Side-chain swaps in a nanobody against a NIPSNAP domain

The surface this nanobody covers on its target, a NIPSNAP domain-containing protein from Actinomycetes, combines helices, a loop and some strand residues. It mixes aromatic and aliphatic side chains with charged ones. Every structure and binding effect described here is computed, not measured.

Target: MTAYELRIYEAATGKMALLKDALRELAAPLMAEYGMRIAGLWSTTDDRVLYWVVEHHGTGDPDANWHGFHEDPRWTKGLAERTKGDSFVAGTQSIPLAGVAGFPPW

Starting binder: QVQLQESGGGLVQAGGSLRLSCAASGTISSIRNAGWYRQAPGKEREFVATITSSGKAEYADSVKGRFTISRDNAKNTVYLQMNSLKPEDTAVYYCAVILDTGGGLGFEPFYWGQGTQVTVSS

The predicted pose of the binder on its target:
Amino acid sequence: MTAYELRIYEAATGKMALLKDALRELAAPLMAEYGMRIAGLWSTTDDRVLYWVVEHHGTGDPDANWHGFHEDPRWTKGLAERTKGDSFVAGTQSIPLAGVAGFPPW
Amino acid sequence: QVQLQESGGGLVQAGGSLRLSCAASGTISSIRNAGWYRQAPGKEREFVATITSSGKAEYADSVKGRFTISRDNAKNTVYLQMNSLKPEDTAVYYCAVILDTGGGLGFEPFYWGQGTQVTVSS
Repeated sequence: MTAYELRIYEAATGKMALLKDALRELAAPLMAEYGMRIAGLWSTTDDRVLYWVVEHHGTGDPDANWHGFHEDPRWTKGLAERTKGDSFVAGTQSIPLAGVAGFPPW
Repeated sequence: QVQLQESGGGLVQAGGSLRLSCAASGTISSIRNAGWYRQAPGKEREFVATITSSGKAEYADSVKGRFTISRDNAKNTVYLQMNSLKPEDTAVYYCAVILDTGGGLGFEPFYWGQGTQVTVSS
């Protein structure tokens, strides 16, 4: 069973480009190794907030997938090196989603 | 409000050791990830060490083998043991943490300490 979540990231002032780079270059490839795929990623037209959907594959537990990802040294060291302790986000939210019958997630 | 307090800095001779502490208060959340960063005068802040909730540590190349990050989850406290200190290690050291607020998310906001000065004399 595929699980989805909507993630809403408010970029910290001046950090949106760095946030997008980190998602594309660091997070997305590693997420794939933990049973997660970015199904879509959008910014608001004022480029202040990212809306993105994560697909959790198979019968994988989303919490276990994220835990594994957060424990991976490629992520923890890469994040520390890129951010140097300055948050790229001012706020985050996650909303679990279910597919609606007749509307394929493809 | 979440507050972080670093302590343990000071003046030490080259080759000496210091142990930094960073205690989180004002929250019921556990620390998920923590790190130490440092900033020397006239330089950009740089990564020193990071530690996960399970205790997996990573280090900057410049400190690997000399510094050890650790944590005490019961005290919501993170430590940096600094051995074989060099004058190049002179900086203000900052603790930054990501709290475990549920949701398991990647780029949660960091909470910062005020910094503690480490000065290594030759």

Numbering runs sequentially along each chain, without an antibody scheme. Each mutant is made from and compared with the baseline, the best design so far.

The first mutant is S53→Y/G104→S. Binder S53, in CDR2, hydrogen-bonds to target E71, and G104, in CDR3, makes a backbone hydrogen bond to target H70. The predicted outcome is no real change in binding, so the baseline stays. Y53 keeps a backbone bond to E71, while S104 finds no steady partner. The bonds lost appear dispensable in this design.

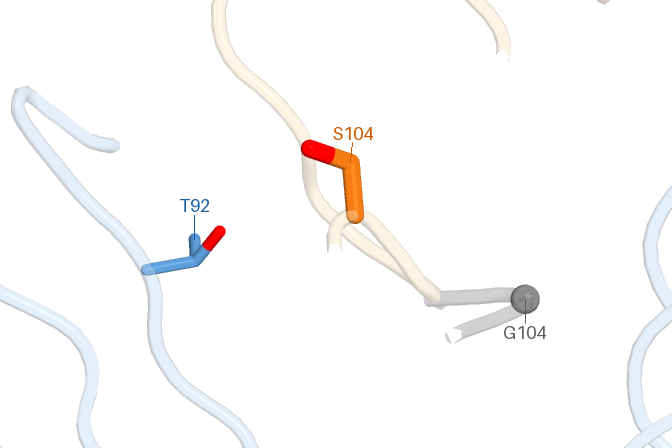
G104→S near target T92, the old binder laid onto the new pose, with the old side chain gray, the new one orange and target residues blue. Each close-up shows one of several predicted models, with close polar atoms joined by dashes; the text goes by what most predictions agree on, which may be fewer bonds.

In N33→V/G106→D, CDR1 residue N33 only grazes target H70 and T76, and CDR3 residue G106 lies loosely among target R7, Y9, H70, W75 and L79. The pair renders the binder more potent in the prediction and is carried forward. D106 hydrogen-bonds to target W75 and packs against L79, while V33 makes no steady contact. Binder L105 also reaches target L23 and A27. The aspartate may anchor the loop, though the swaps are not tested separately.

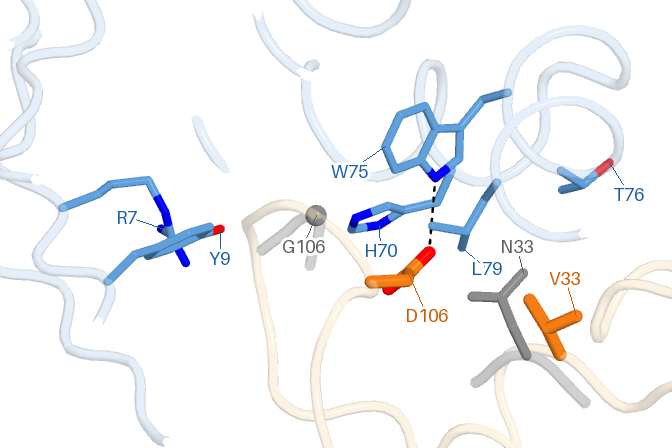
G106→D and N33→V with target R7, Y9, H70, W75, T76 and L79.

G103→R replaces a CDR3 glycine whose backbone hydrogen-bonds to target R7. Predicted binding goes up, and this mutant becomes the baseline. R103 keeps that bond, forms salt bridges with target E5 and D63, and lies against P62 and W66. Arginine probably suits the site because its long stem can pack while its charged tip reaches both acids.

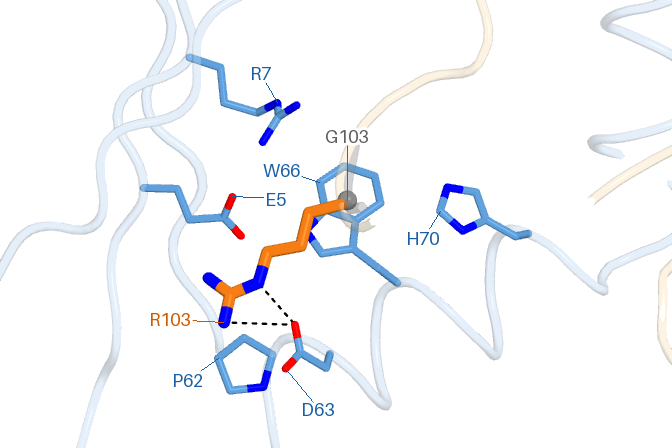
G103→R with target E5, R7, P62, D63, W66 and H70.

K56→T/G104→T changes a CDR2 lysine resting on target E71 and the glycine bonded to target H70. The modelled hold on the target loosens greatly. T56 touches target P73, and T104 meets R7 and W66. Binder R103 loses its bridge to E5, and L105 leaves L23 and A27. A branched residue at 104 may distort the loop, but the lysine swap could also contribute.

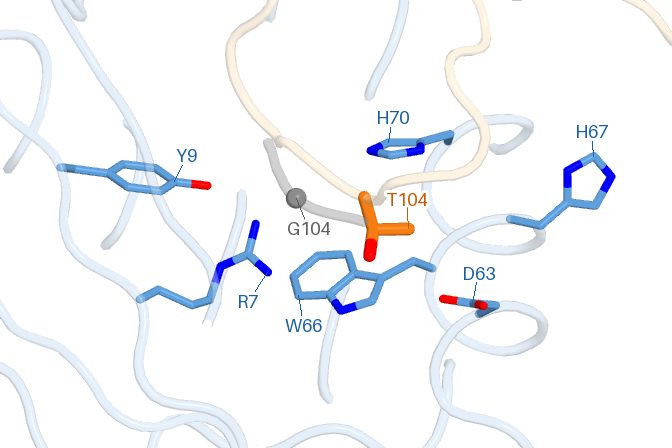
G104→T with target R7, Y9, D63, W66, H67 and H70.

L105→Y alters a CDR3 leucine nestled among target Y9, L23, A27, W52, W66, F69 and W75, its backbone bonded to Y9. The computed result is probably a loss in affinity. Y105 only brushes target R7, H70, T92 and S94. The rigid, hydroxyl-tipped ring seems to fit this hydrophobic pocket poorly.

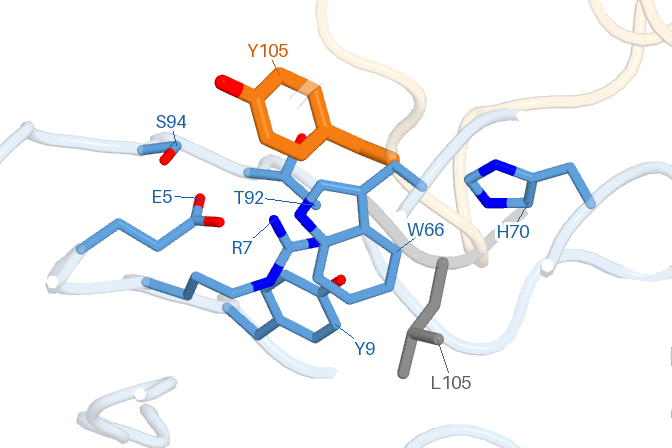
L105→Y with target R7, Y9, W66, H70, T92 and S94.

G104→Q changes only the glycine bonded to target H70. The predicted outcome is a large loss of binding. Q104 packs against target W66, but binder R103 and L105 lose the same contacts as with threonine. A sizeable side chain here evidently suffices to unsettle its neighbours. Serine, tolerated earlier, is smaller and sat in a loop without R103 or D106.

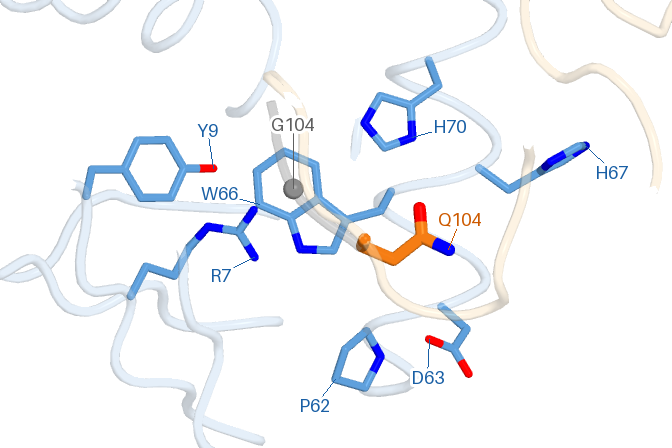
G104→Q with target R7, D63, W66, H67 and H70.

F107→I replaces a CDR3 ring that contacts target L19, A22, W75, L79, T83, F88 and V89, with backbone bonds to S87 and F88. The swap renders the binder less potent in the model. I107 touches Y9, L79, F88 and V89 but loses the rest, and binder D106 lets go of W75. Isoleucine is hydrophobic but probably too short to fill the space.

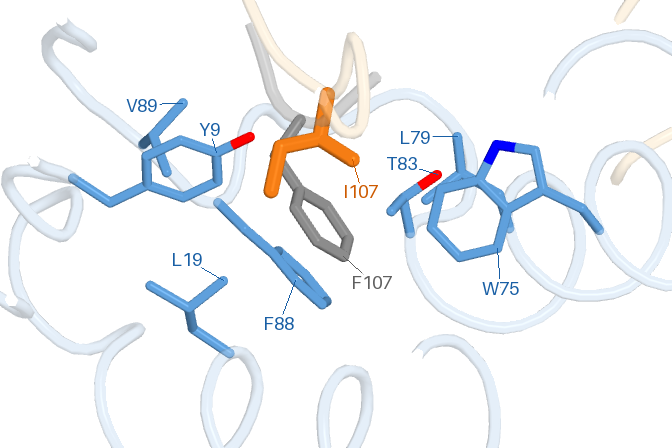
F107→I with target Y9, L19, W75, L79, F88 and V89.

L105→K puts a charged side chain in place of the leucine surrounded by target Y9, L23, W66 and their neighbours. Predicted binding drops steeply. No reliable bound arrangement emerges, so the new contacts are unknown. Burying a charge among nonpolar groups would be costly, which may explain the result.

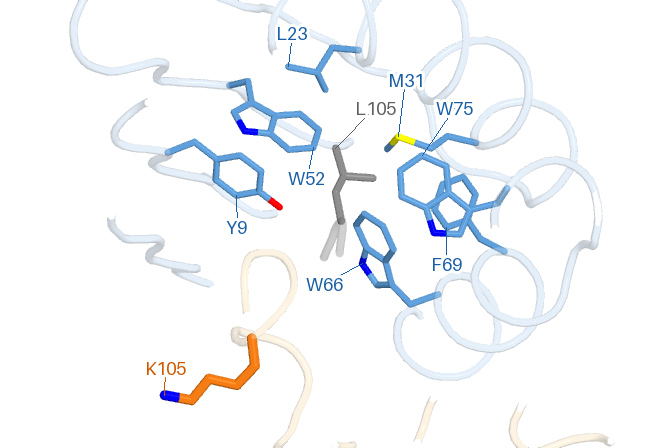
L105→K laid onto the earlier design's pose, with target Y9, L23, W52, W66, F69 and W75.

In S54→K/G104→M, the CDR2 serine hydrogen-bonds to target E71 and the glycine to target H70. The computed hold loosens sharply. K54 merely rests against E71, while M104 meets target R7, W66 and H67. Binder R32 loses H70, and R103 again loses E5. This fits a shortage of room at 104, though the serine's lost bond may matter too.

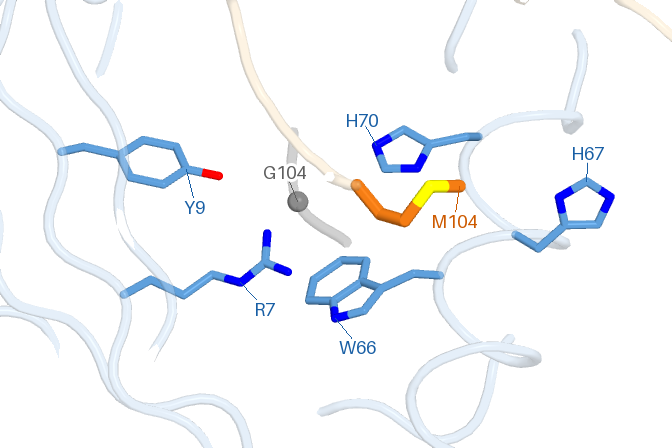
G104→M with target R7, Y9, W66, H67 and H70.

T52→S/D106→N changes a CDR2 threonine that bonds to and packs against target E71, and the aspartate bonded to target W75. The likely reading of the model is a loss in affinity. S52 keeps the bond without the packing, and N106 stays against target L79 without bonding to W75. Either the missing methyl group or the weaker hydrogen-bond acceptor could be responsible.

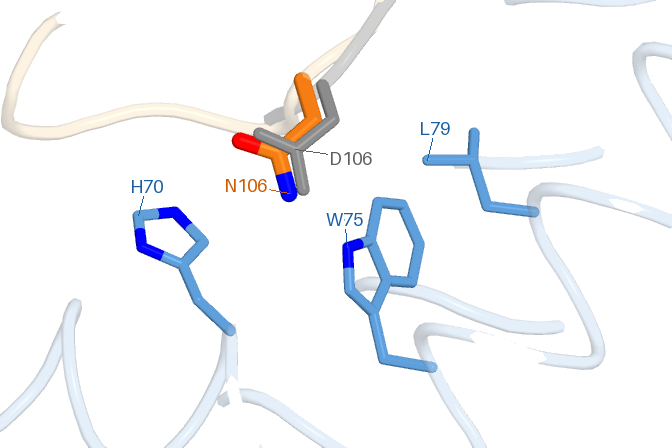
D106→N with target H70, W75 and L79.

R103→Q/F107→Y alters both the arginine bridging target E5 and D63 and the ring lying among target L19, W75 and F88. The predicted outcome is a large loss of binding. Q103 hardly reaches D63. Y107 keeps some packing but loses its backbone bonds, and binder L105 leaves target Y9, although D106 gains bonds to R7 and Y9. Lost charge and an added hydroxyl are both plausible causes.

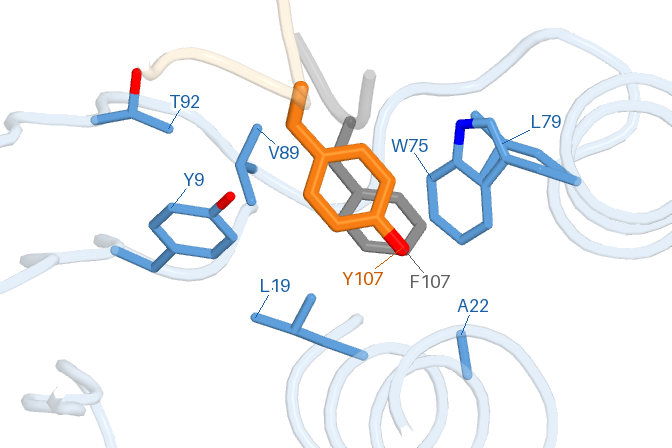
F107→Y with target Y9, L19, A22, W75, L79 and V89.

R103→K exchanges one positive side chain for another at the position paired with target E5 and D63. It renders the binder less potent in the prediction. K103 forms neither salt bridge and only skims target R7, while binder L105 loses L23 and A27. Charge alone seems insufficient without the reach and broad tip of arginine.

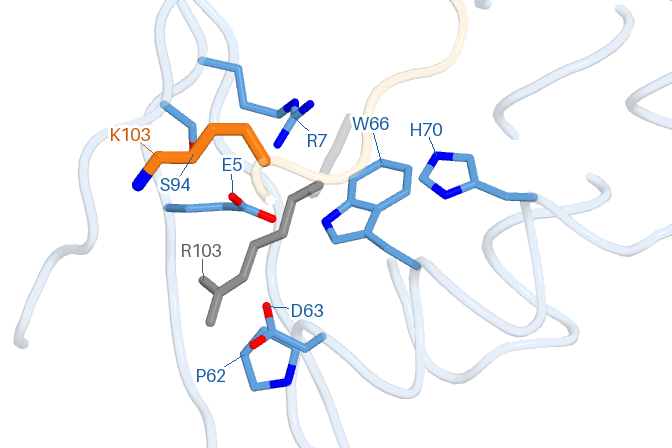
R103→K with target E5, R7, P62, D63 and W66.

T52→H brings a ring to the threonine position bonded and packed against target E71. Modelled binding goes down. H52 preserves both interactions, but neighbouring binder S53 loses its own bond to E71. The larger residue may disturb the cluster of hydroxyls around this glutamate.

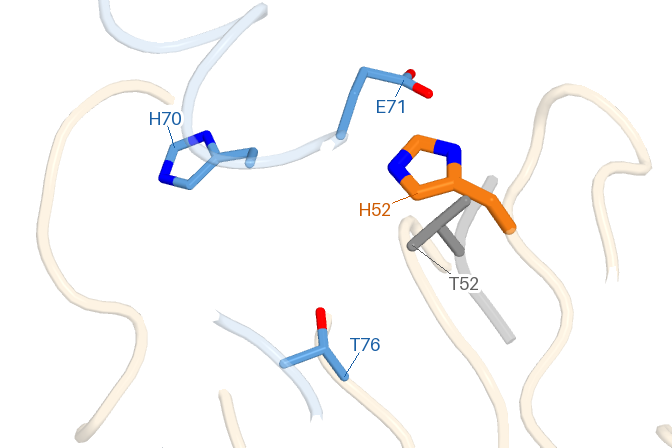
T52→H with target H70, E71 and T76.

L105→N substitutes an amide of similar size for the leucine enclosed by target Y9, L23, W66 and F69. The predicted hold loosens greatly. N105 lies against target T92, outside the pocket, and the binder shifts, costing framework Y37 and R45 their contacts with target K84 and D86. Together with tyrosine and lysine, this suggests the pocket needs both the right shape and a nonpolar surface.

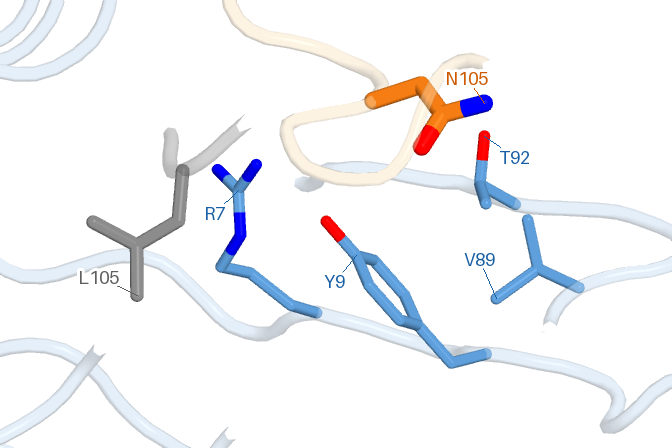
L105→N, the old binder laid onto the new pose, with target R7, Y9, V89 and T92.

F110→R replaces a CDR3 phenylalanine resting on target G85. The prediction points to a probable gain in affinity, and the swap joins the baseline. R110 also rests on G85, and binder E108 gains packing against target T92. These small changes do not clearly explain the gain. Target D86 is nearby, but no salt bridge to it appears.

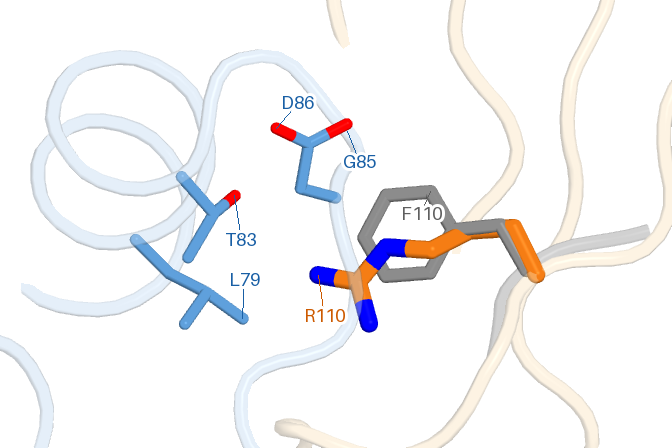
F110→R with target L79, T83, G85 and D86.

R32→P changes a CDR1 arginine that hydrogen-bonds to and packs against target H70. The computed outcome is a loss of binding. P32 makes no steady contact, and binder F107 loses target W75 and its backbone bonds to S87 and F88. Proline cannot donate a hydrogen bond, and its constrained backbone may indirectly disturb CDR3.

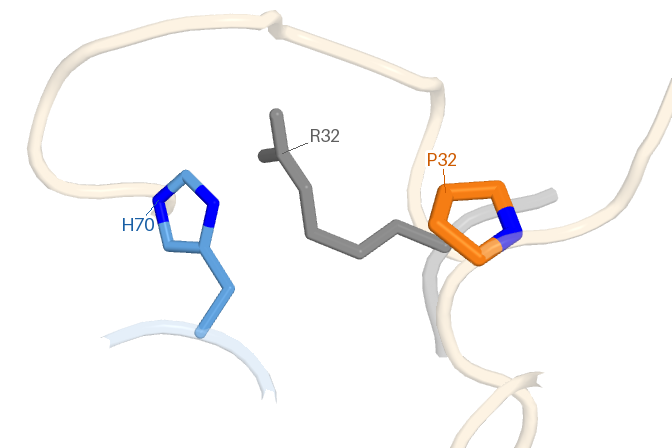
R32→P with target H70.

In T50→F/Y59→I, both in CDR2, the threonine sits lightly by target T76 and A80, and the tyrosine's backbone bonds to target K77. The pair renders the binder far less potent in the model. F50 packs against A80, but I59 scarcely meets K77, and binder D106 and F107 both lose target W75. The new ring may crowd the helix, although neither swap is isolated.

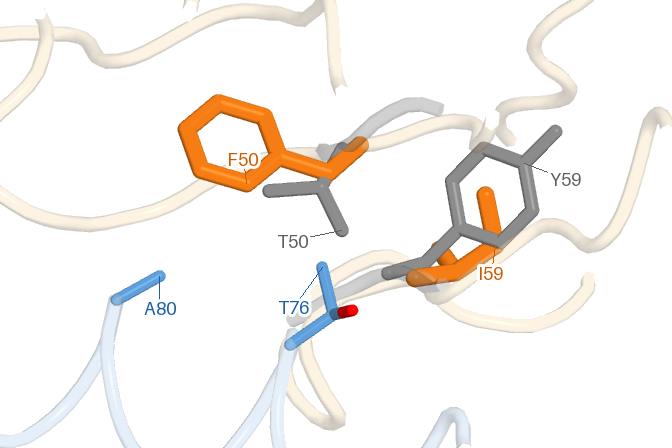
T50→F and Y59→I with target T76 and A80.

V33→T/E108→V changes a CDR1 valine just touching target T76 and a CDR3 glutamate that packs against target V89 and T92 and hydrogen-bonds to T92. Predicted binding stays put, and the baseline is kept. T33 has no steady partner and V108 makes only glancing contacts. A new backbone bond from binder F107 to V89 may offset the loss.

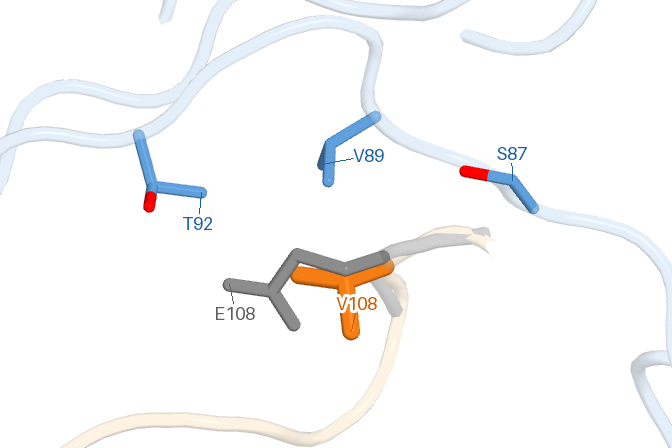
E108→V with target S87, V89 and T92.

The best design overall carries N33→V/G103→R/G106→D/F110→R. It is predicted to bind far better than the starting nanobody, with a confidently modelled interface.

Final binder: QVQLQESGGGLVQAGGSLRLSCAASGTISSIRVAGWYRQAPGKEREFVATITSSGKAEYADSVKGRFTISRDNAKNTVYLQMNSLKPEDTAVYYCAVILDTGRGLDFEPRYWGQGTQVTVSS

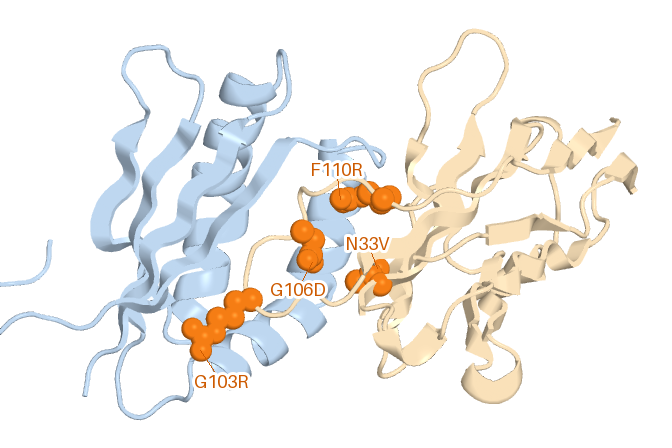
The whole final complex, with the target pale blue, the binder pale orange and side chains that differ from the start as orange spheres.

For this target, the predictions favor an interface centred on binder positions 103 to 107. They favor arginine at 103 for target E5 and D63, glycine at 104, leucine at 105 in the hydrophobic pocket, and phenylalanine at 107 against target L19, W75 and F88. Aspartate at 106, bonded to W75, looks useful, though it is only tested alongside other swaps. Arginine is preferred to phenylalanine at 110, for unclear reasons.

Around this core, the models favor keeping binder R32 on target H70, small hydroxyl side chains at 52 to 54 around target E71, and the framework contacts with target K77 to D86. Positions 33 and 108 appear more forgiving. They argue against bulk at 104, polar or charged groups at 105, lysine at 103, isoleucine at 107, histidine at 52 and proline at 32.